# Designing a minibinder against a bacterial CoA-binding protein

The target is a bacterial CoA-binding protein, or possibly one domain of it. The site combines hydrophobic residues from a helix, nearby strands and loops with a border of glutamates and lysines.

Target sequence: MLDLLKEKNNLIALIGASKEPSKYGNKILLDLISKGHNVVPINPKEEEVAGLKSYPNVFELAEKPSIINFVVPPVVGLEITKEMVEENYDNFWYQPGAESIEISEFLNTKNKNFIDDKCIMVVTRLVDNY

The starting binder, 63 residues with two helices: SLSPAEIRREQQRRIAALRREQQARGNVRRPEYEAAGKSRRALIPALWDLMAEYNRKIDRVMQ

Co-folded model of the target and the binder:
């Protein structure tokens, strides 16, 4: 999954992106934008976030995202994860607070790659400096 | 009166409790929808609504 971050044009879908400055989903979105990543906000409660069109789900995107980054509570993320696995999506990344044993056990059963122990802001900073 | 550090710790405890409550209510929503014959497609928007409700509660704690 780290190799995908080396290509800035690879699409990152941020599930739980927020326009509210105090929210983790806003911080992640702005950080990825500032680093030149191709990020799209996924939030059915927002029409636009930080000047970007927000989509209610990943299925409305013109292409499958290369990385799916979750910044929603695990109860929300689990059901979205199940839906996306049914549609054969890959490369799941759960921010601190979005992860759960139930999610990781489900993904392991489905032989899906995921990251649930790292913050994408930290990892992209390391990749950018490497 | 509480120190700034004690206030932040109390805020974090209240936020953690709200997140646990959100998780529990979401877990109850799942079998409720299944019993009513509703699909995951209907469940996911309801879980987003629940998240929005709890985000507002958390905002009030942090002010």
């Amino acid at each position: 999954m780290l190799d995908l971050l080396k290509e800035k044009n690879n699409l990152i879908a941020l599930i739980g992106a927020s326009k509210e400055p105090s929210k983790y989903g806003n911080k992640i979105l702005l950080d990825l934008i500032s680093k030149g990543h191709n990020v799209v906000p996924i939030n059915p409660k927002e029409e636009e976030v930080a000047g970007l069109k927000s989509y209610p789900n990943v299925f409305e995107l013109a292409e499958k995202p290369s990385i799916i980054n979750f910044v929603v509570p695990p109860v929300v993320g689990l059901e979205i994860t199940k839906e996306m696995v049914e549609e054969n999506y890959d490369n799941f990344w759960y921010q601190p607070g979005a992860e759960s044993i139930e999610i990781s056990e489900f993904l392991n059963t489905k032989n899906k790659n995921f990251i649930d122990d790292k913050c994408i802001m930290v990892v992209t900073r390391l990749v950018d400096n490497y | 009166s509480l120190s700034p550090a004690e206030i932040r710790r109390e805020q974090q405890r209240r936020i953690a409790a709200l997140r646990r409550e959100q998780q529990a209510r979401g877990n109850v929503r799942r079998p409720e929808y299944e019993a009513a014959g509703k699909s995951r497609r209907a469940l996911i928007p309801a879980l987003w609504d629940l998240m929005a409700e709890y985000n507002r509660k958390i905002d009030r704690v942090m002010q």

All structures and binding outcomes here are computed predictions; none has been measured. Each candidate mutates the parent sequence, meaning the best design so far.

## Helix 2 and the target's loops

Candidate 1 changes binder Arg14 to Gln, Met51 to Asn and Asn55 to Asp, for a predicted gain. Met51 lies against target Val72 and Pro73, whereas the smaller Asn51 meets Pro73 and Val76. Binder Trp48 now also reaches target Val76, perhaps reflecting a snugger fit. Asp55 only grazes target Lys23, position 14 has no lasting contact, and binder Gln23 loses its hydrogen bond to the target's Val75 backbone. No single mutation can be credited, and all three are carried forward.

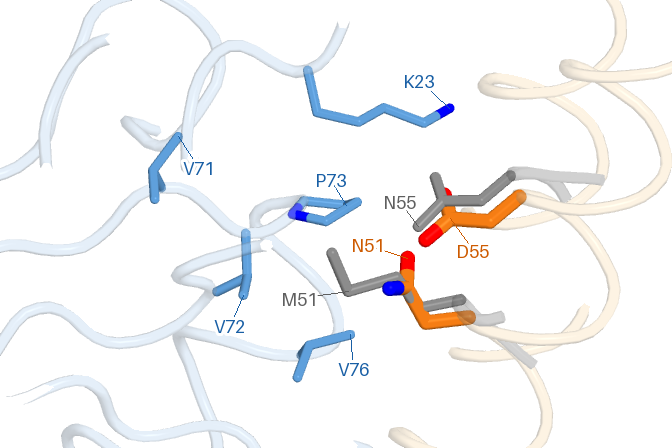
Met51 to Asn and Asn55 to Asp, with old side chains gray, new ones orange, and target residues, including Lys23, Val72, Pro73 and Val76, blue. These views use one predicted model apiece and draw its polar contacts as dashes; the text counts only contacts that most of the models share.

Candidate 2, Gln23 to Arg with Asp59 to Pro, is predicted to bind far worse. Arg23 gives up the contact with target Val75, and Pro59 loses the salt bridge to target Lys23, although binder Asp55 takes it over. Proline lacks a backbone amide hydrogen, so it may also disrupt helix 2.

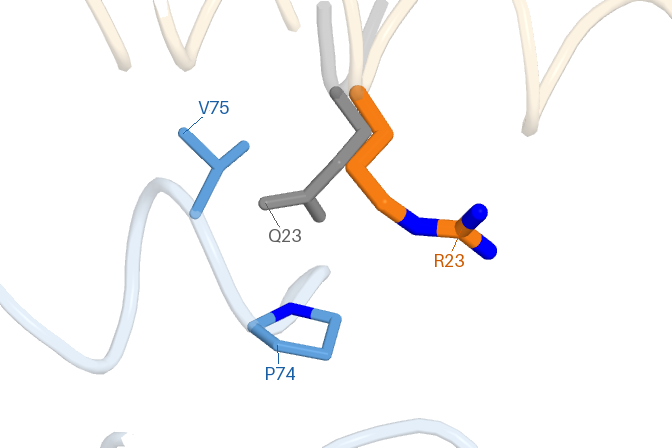
Gln23 to Arg beside target Pro74 and Val75.

## Along the target helix

Candidate 3 changes Arg30 to Lys, with little predicted effect. Arginine rests against target Glu79 and forms a salt bridge with it; lysine does neither and stays near the like-charged target Lys82. This bridge seems dispensable, possibly because binder Arg40 also pairs with Glu79. The parent sequence stands.

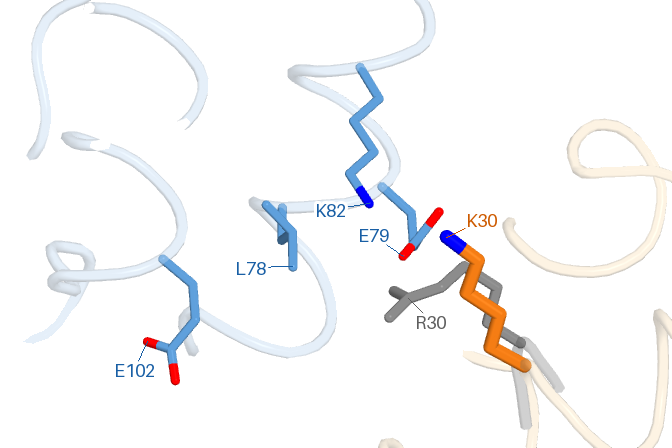
Arg30 to Lys near target Glu79 and Lys82.

Candidate 4 combines Arg19 to Asn, Gln23 to Met and Asn51 to Tyr, and roughly ties with the parent sequence in silico. Position 19 loses a glancing contact with target Pro73, while the hydrophobic Met23 covers target Pro74 as well as Val75. Tyr51 exchanges target Val76 for Val72, and binder Asp55 pairs with target Lys23. Gains and losses may cancel, and nothing is kept.

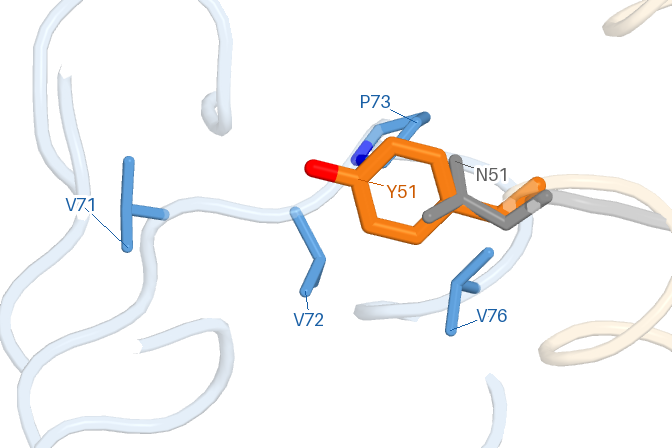
Asn51 to Tyr with target Val71, Val72, Pro73 and Val76.

Candidate 5, Lys38 to Leu with Asn51 to Tyr, brings a large predicted loss. The binder can no longer be placed reliably, so its new contacts are unknown. In the parent sequence, Lys38 sits in a loop without lasting target contact, while Asn51 touches target Pro73 and Val76. Suspicion falls on the tyrosine, though this pair does not isolate it.

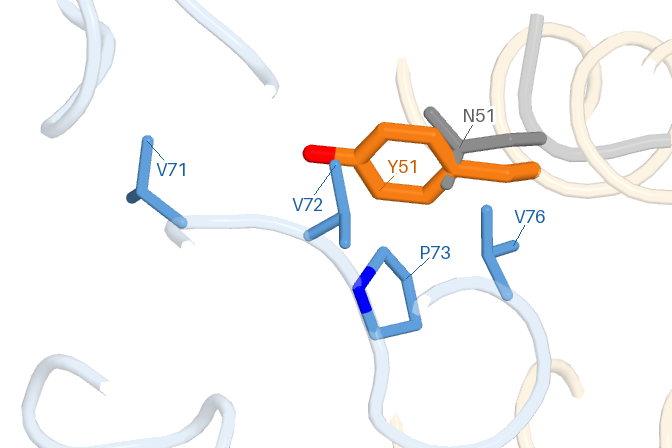
Asn51 to Tyr near target Val72, Pro73 and Val76.

With Asn27 to Glu, Arg30 to Leu and Leu43 to Phe, candidate 6 underperforms badly in silico. Leu30 cannot form the salt bridge to target Glu79, Phe43 still leans on that glutamate, and position 27 still only brushes target Val75. Binder Gln23 even regains its hydrogen bond. Since candidate 3 tolerates losing the same bridge, the contacts do not explain so large a drop.

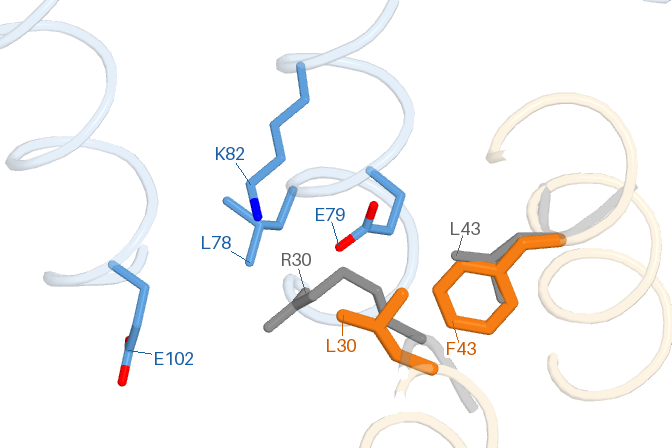
Arg30 to Leu and Leu43 to Phe around target Leu78, Glu79 and Lys82.

Candidate 7 changes Leu43 to Val and Ile44 to Asn, and predicted binding falls sharply. No dependable arrangement of the complex emerges. Leu43 normally rests on target Glu79, and Ile44 spans target Glu79, Ile80 and Glu83. Even glutamates offer nonpolar carbon to pack against, so shortening one binder residue and making the other polar plausibly undoes this patch.

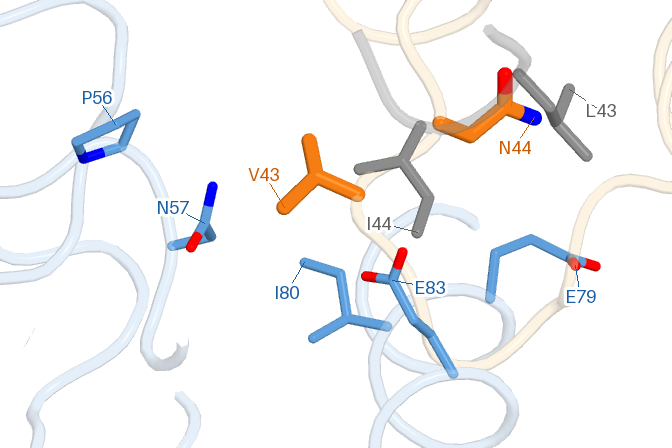
Leu43 to Val and Ile44 to Asn, overlaid on the parent sequence's pose, with target Glu79, Ile80 and Glu83.

## The interface core and its surroundings

Candidate 8, Ile15 to Thr with Pro45 to Arg, outperforms the parent sequence in silico. Neither position holds a target contact before or after, but binder Arg41 gains a salt bridge to target Glu83. Removing a proline may let helix 2 settle more favorably, though the two mutations are not tested separately. Both join the parent sequence.

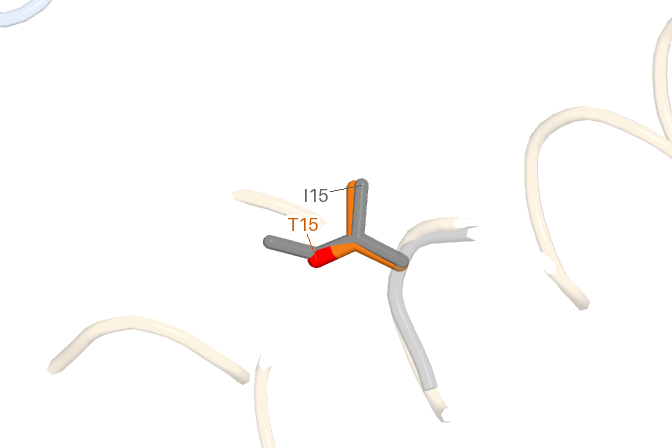
Ile15 to Thr, with no target residue close enough to draw.

Candidate 9 makes Lys38 to Leu, Asn51 to Tyr and Ile58 to Phe, and is predicted to bind far worse. Its placement is too uncertain to read contacts from. Of the replaced residues, only Asn51 consistently touches the target, and the result echoes candidate 5.

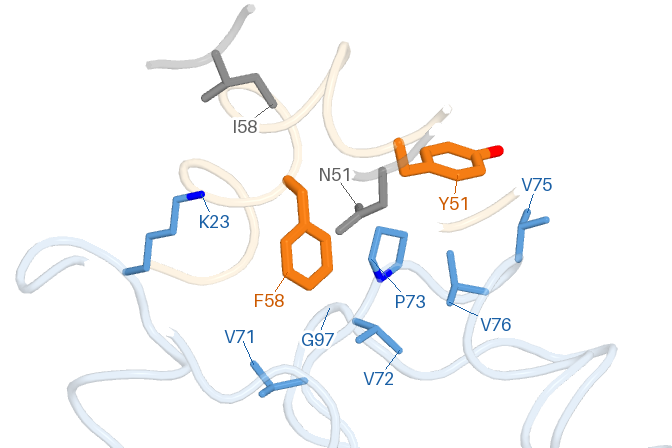
Asn51 to Tyr and Ile58 to Phe, with target residues including Lys23, Pro73 and Val76.

Trp48 to Val and Asp49 to Tyr give candidate 10 a steep predicted loss. The broad tryptophan ring contacts target Ile15, Asn43, Pro44, Val72, Val76 and Ile80, whereas valine merely skims Pro44, Lys45 and Val76. Tyr49 also forfeits the aspartate's salt bridge to target Lys45. Lost hydrophobic burial and lost charge pairing could both contribute.

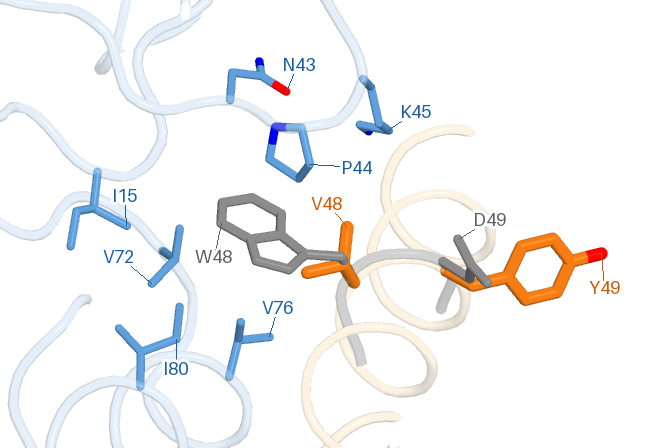
Trp48 to Val and Asp49 to Tyr among target Ile15, Pro44, Lys45, Val72, Val76 and Ile80.

## The charged edges and the Pro73 patch

Candidate 11, Asp59 to Gln, leaves predicted binding about level and is not kept. The neutral glutamine loses the salt bridge to target Lys23 and just grazes target Glu20. Binder Asp55 pairs with the lysine instead, which may compensate. This suggests that losing the Asp59 bridge does not alone explain candidate 2.

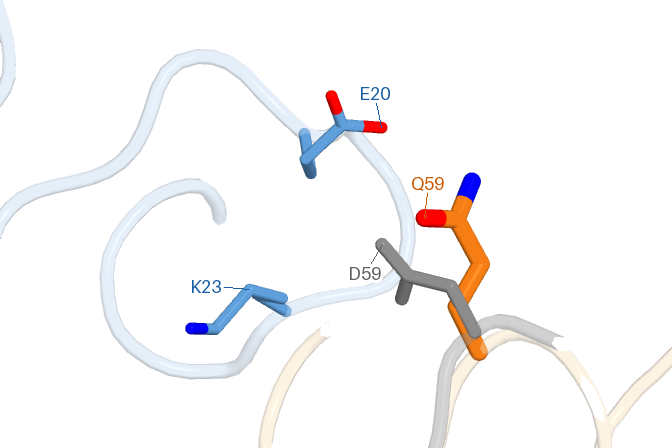
Asp59 to Gln near target Glu20 and Lys23.

Candidate 12 pairs Arg40 to Lys with Asn51 to Asp and underperforms in silico. Arg40 bridges target Glu79 and Glu86 while lying along Lys82 and Glu83; lysine, with its smaller charged group, keeps only the Glu86 bridge. Asp51 gains a bridge to target Lys45 but leaves Val76, and binder Trp48 loses target Asn43. The new charge pair apparently fails to offset these losses.

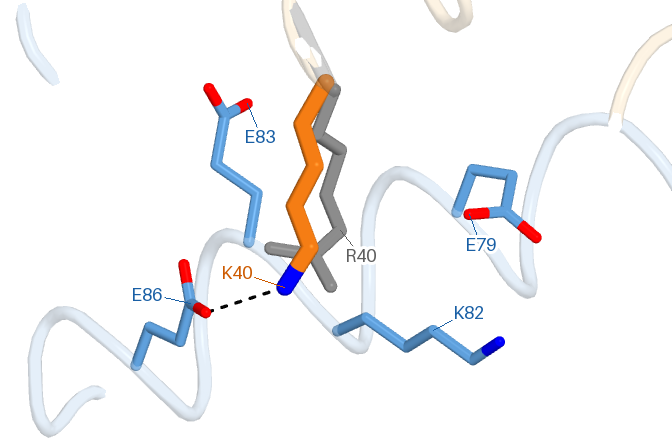
Arg40 to Lys with target Glu79, Lys82, Glu83 and Glu86.

Candidate 13 tests Asn51 to Tyr alone, and the predicted loss is large. Asparagine's fit against target Pro73 and Val76 gives way to an unresolved binding mode. Tyrosine is therefore enough to cause the drop in this parent sequence. Its tolerance in candidate 4 suggests that other binder residues influence whether the ring fits.

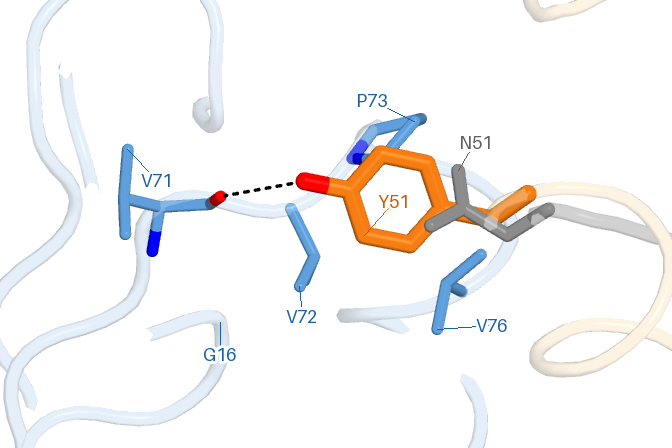
Asn51 to Tyr beside target Gly16, Val72, Pro73 and Val76.

Candidate 14, Asn51 to Leu, is also predicted to bind far worse, again without a trustworthy placement. Leucine is close to asparagine in size, and the starting design accommodates the flexible, nonpolar methionine. Precise shape may therefore matter more here than bulk or hydrophobicity alone.

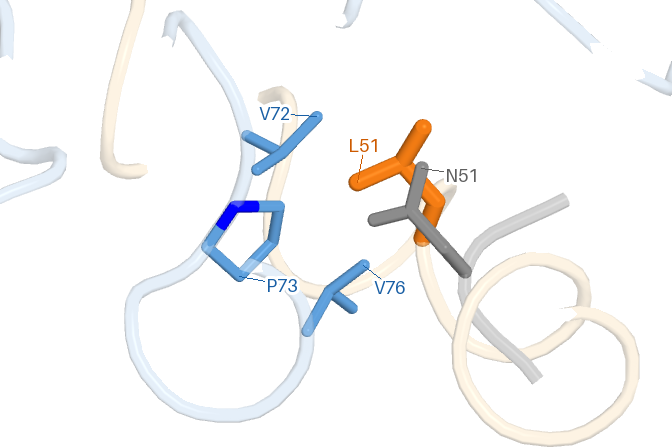
Asn51 to Leu against target Val72, Pro73 and Val76.

## Helix 1 and the interface rim

Candidate 15 changes Gly26 to Leu, Ala52 to Asp and Asp55 to Asn, for a predicted loss. Each new residue makes fuller contact: Leu26 with target Pro73 and Val75, Asp52 with target Lys45, and Asn55 with target Lys23. Yet binder Gln22, Gln23 and Arg30 lose their packing against target Pro73, Val75 and Glu79, respectively, as though leucine props helix 1 away. Arg30 finds a salt bridge to target Glu102, but binder Asp59 nears the like-charged target Glu20. New contacts can cost existing ones.

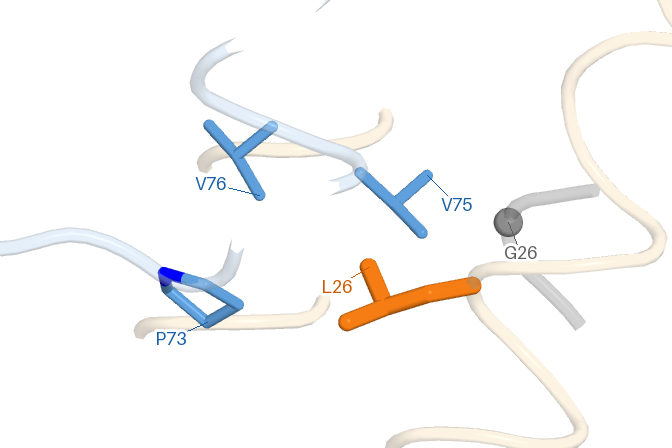
Gly26 to Leu beside target Pro73, Val75 and Val76.

Candidate 16, Pro31 to Ala, is predicted to bind better and is kept. Neither residue has a lasting target contact, so contacts do not explain the gain. Alanine favors helices far more than proline does and may steady helix 1.

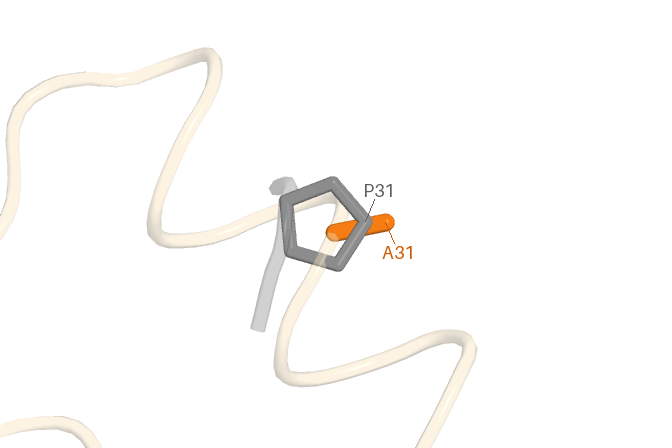
Pro31 to Ala, with no target residue near enough to show.

## The whole interface

Candidate 16 is the best design overall and is predicted to bind far better than the start. It carries Arg14 to Gln, Ile15 to Thr, Pro31 to Ala, Pro45 to Arg, Met51 to Asn and Asn55 to Asp.

Final sequence: SLSPAEIRREQQRQTAALRREQQARGNVRRAEYEAAGKSRRALIRALWDLNAEYDRKIDRVMQ

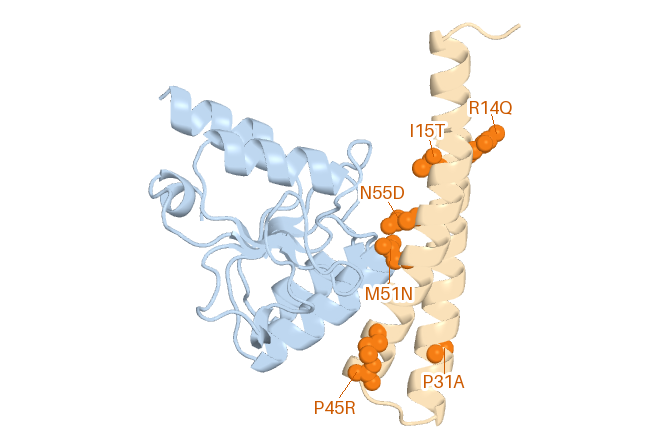
The final complex, with the target pale blue, the binder pale orange and side chains that differ from the start as orange spheres.

The predictions favor a hydrophobic face on binder helix 2: a large aromatic at Trp48, with aliphatic Leu43, Ile44 and the untested Leu47 along the target helix. Beside them, compact, neutral Asn51 suits target Pro73 and Val76. On helix 1, Arg19, Gln22 and Gln23 cover target Pro73 and Val75.

Complementary charges surround this core. Binder Arg30, Arg40 and Arg41 meet the target's Glu79, Glu83 and Glu86 cluster, while binder Asp49 and Asp59 pair with target Lys45 and Lys23. The bridges from positions 30 and 59 appear individually expendable.

The predictions argue against tyrosine or leucine at binder position 51 and against proline within the helices. With less certainty, because those mutations come in groups, they also discourage shrinking the hydrophobic core residues or making them polar, replacing Arg40, and adding bulk at Gly26.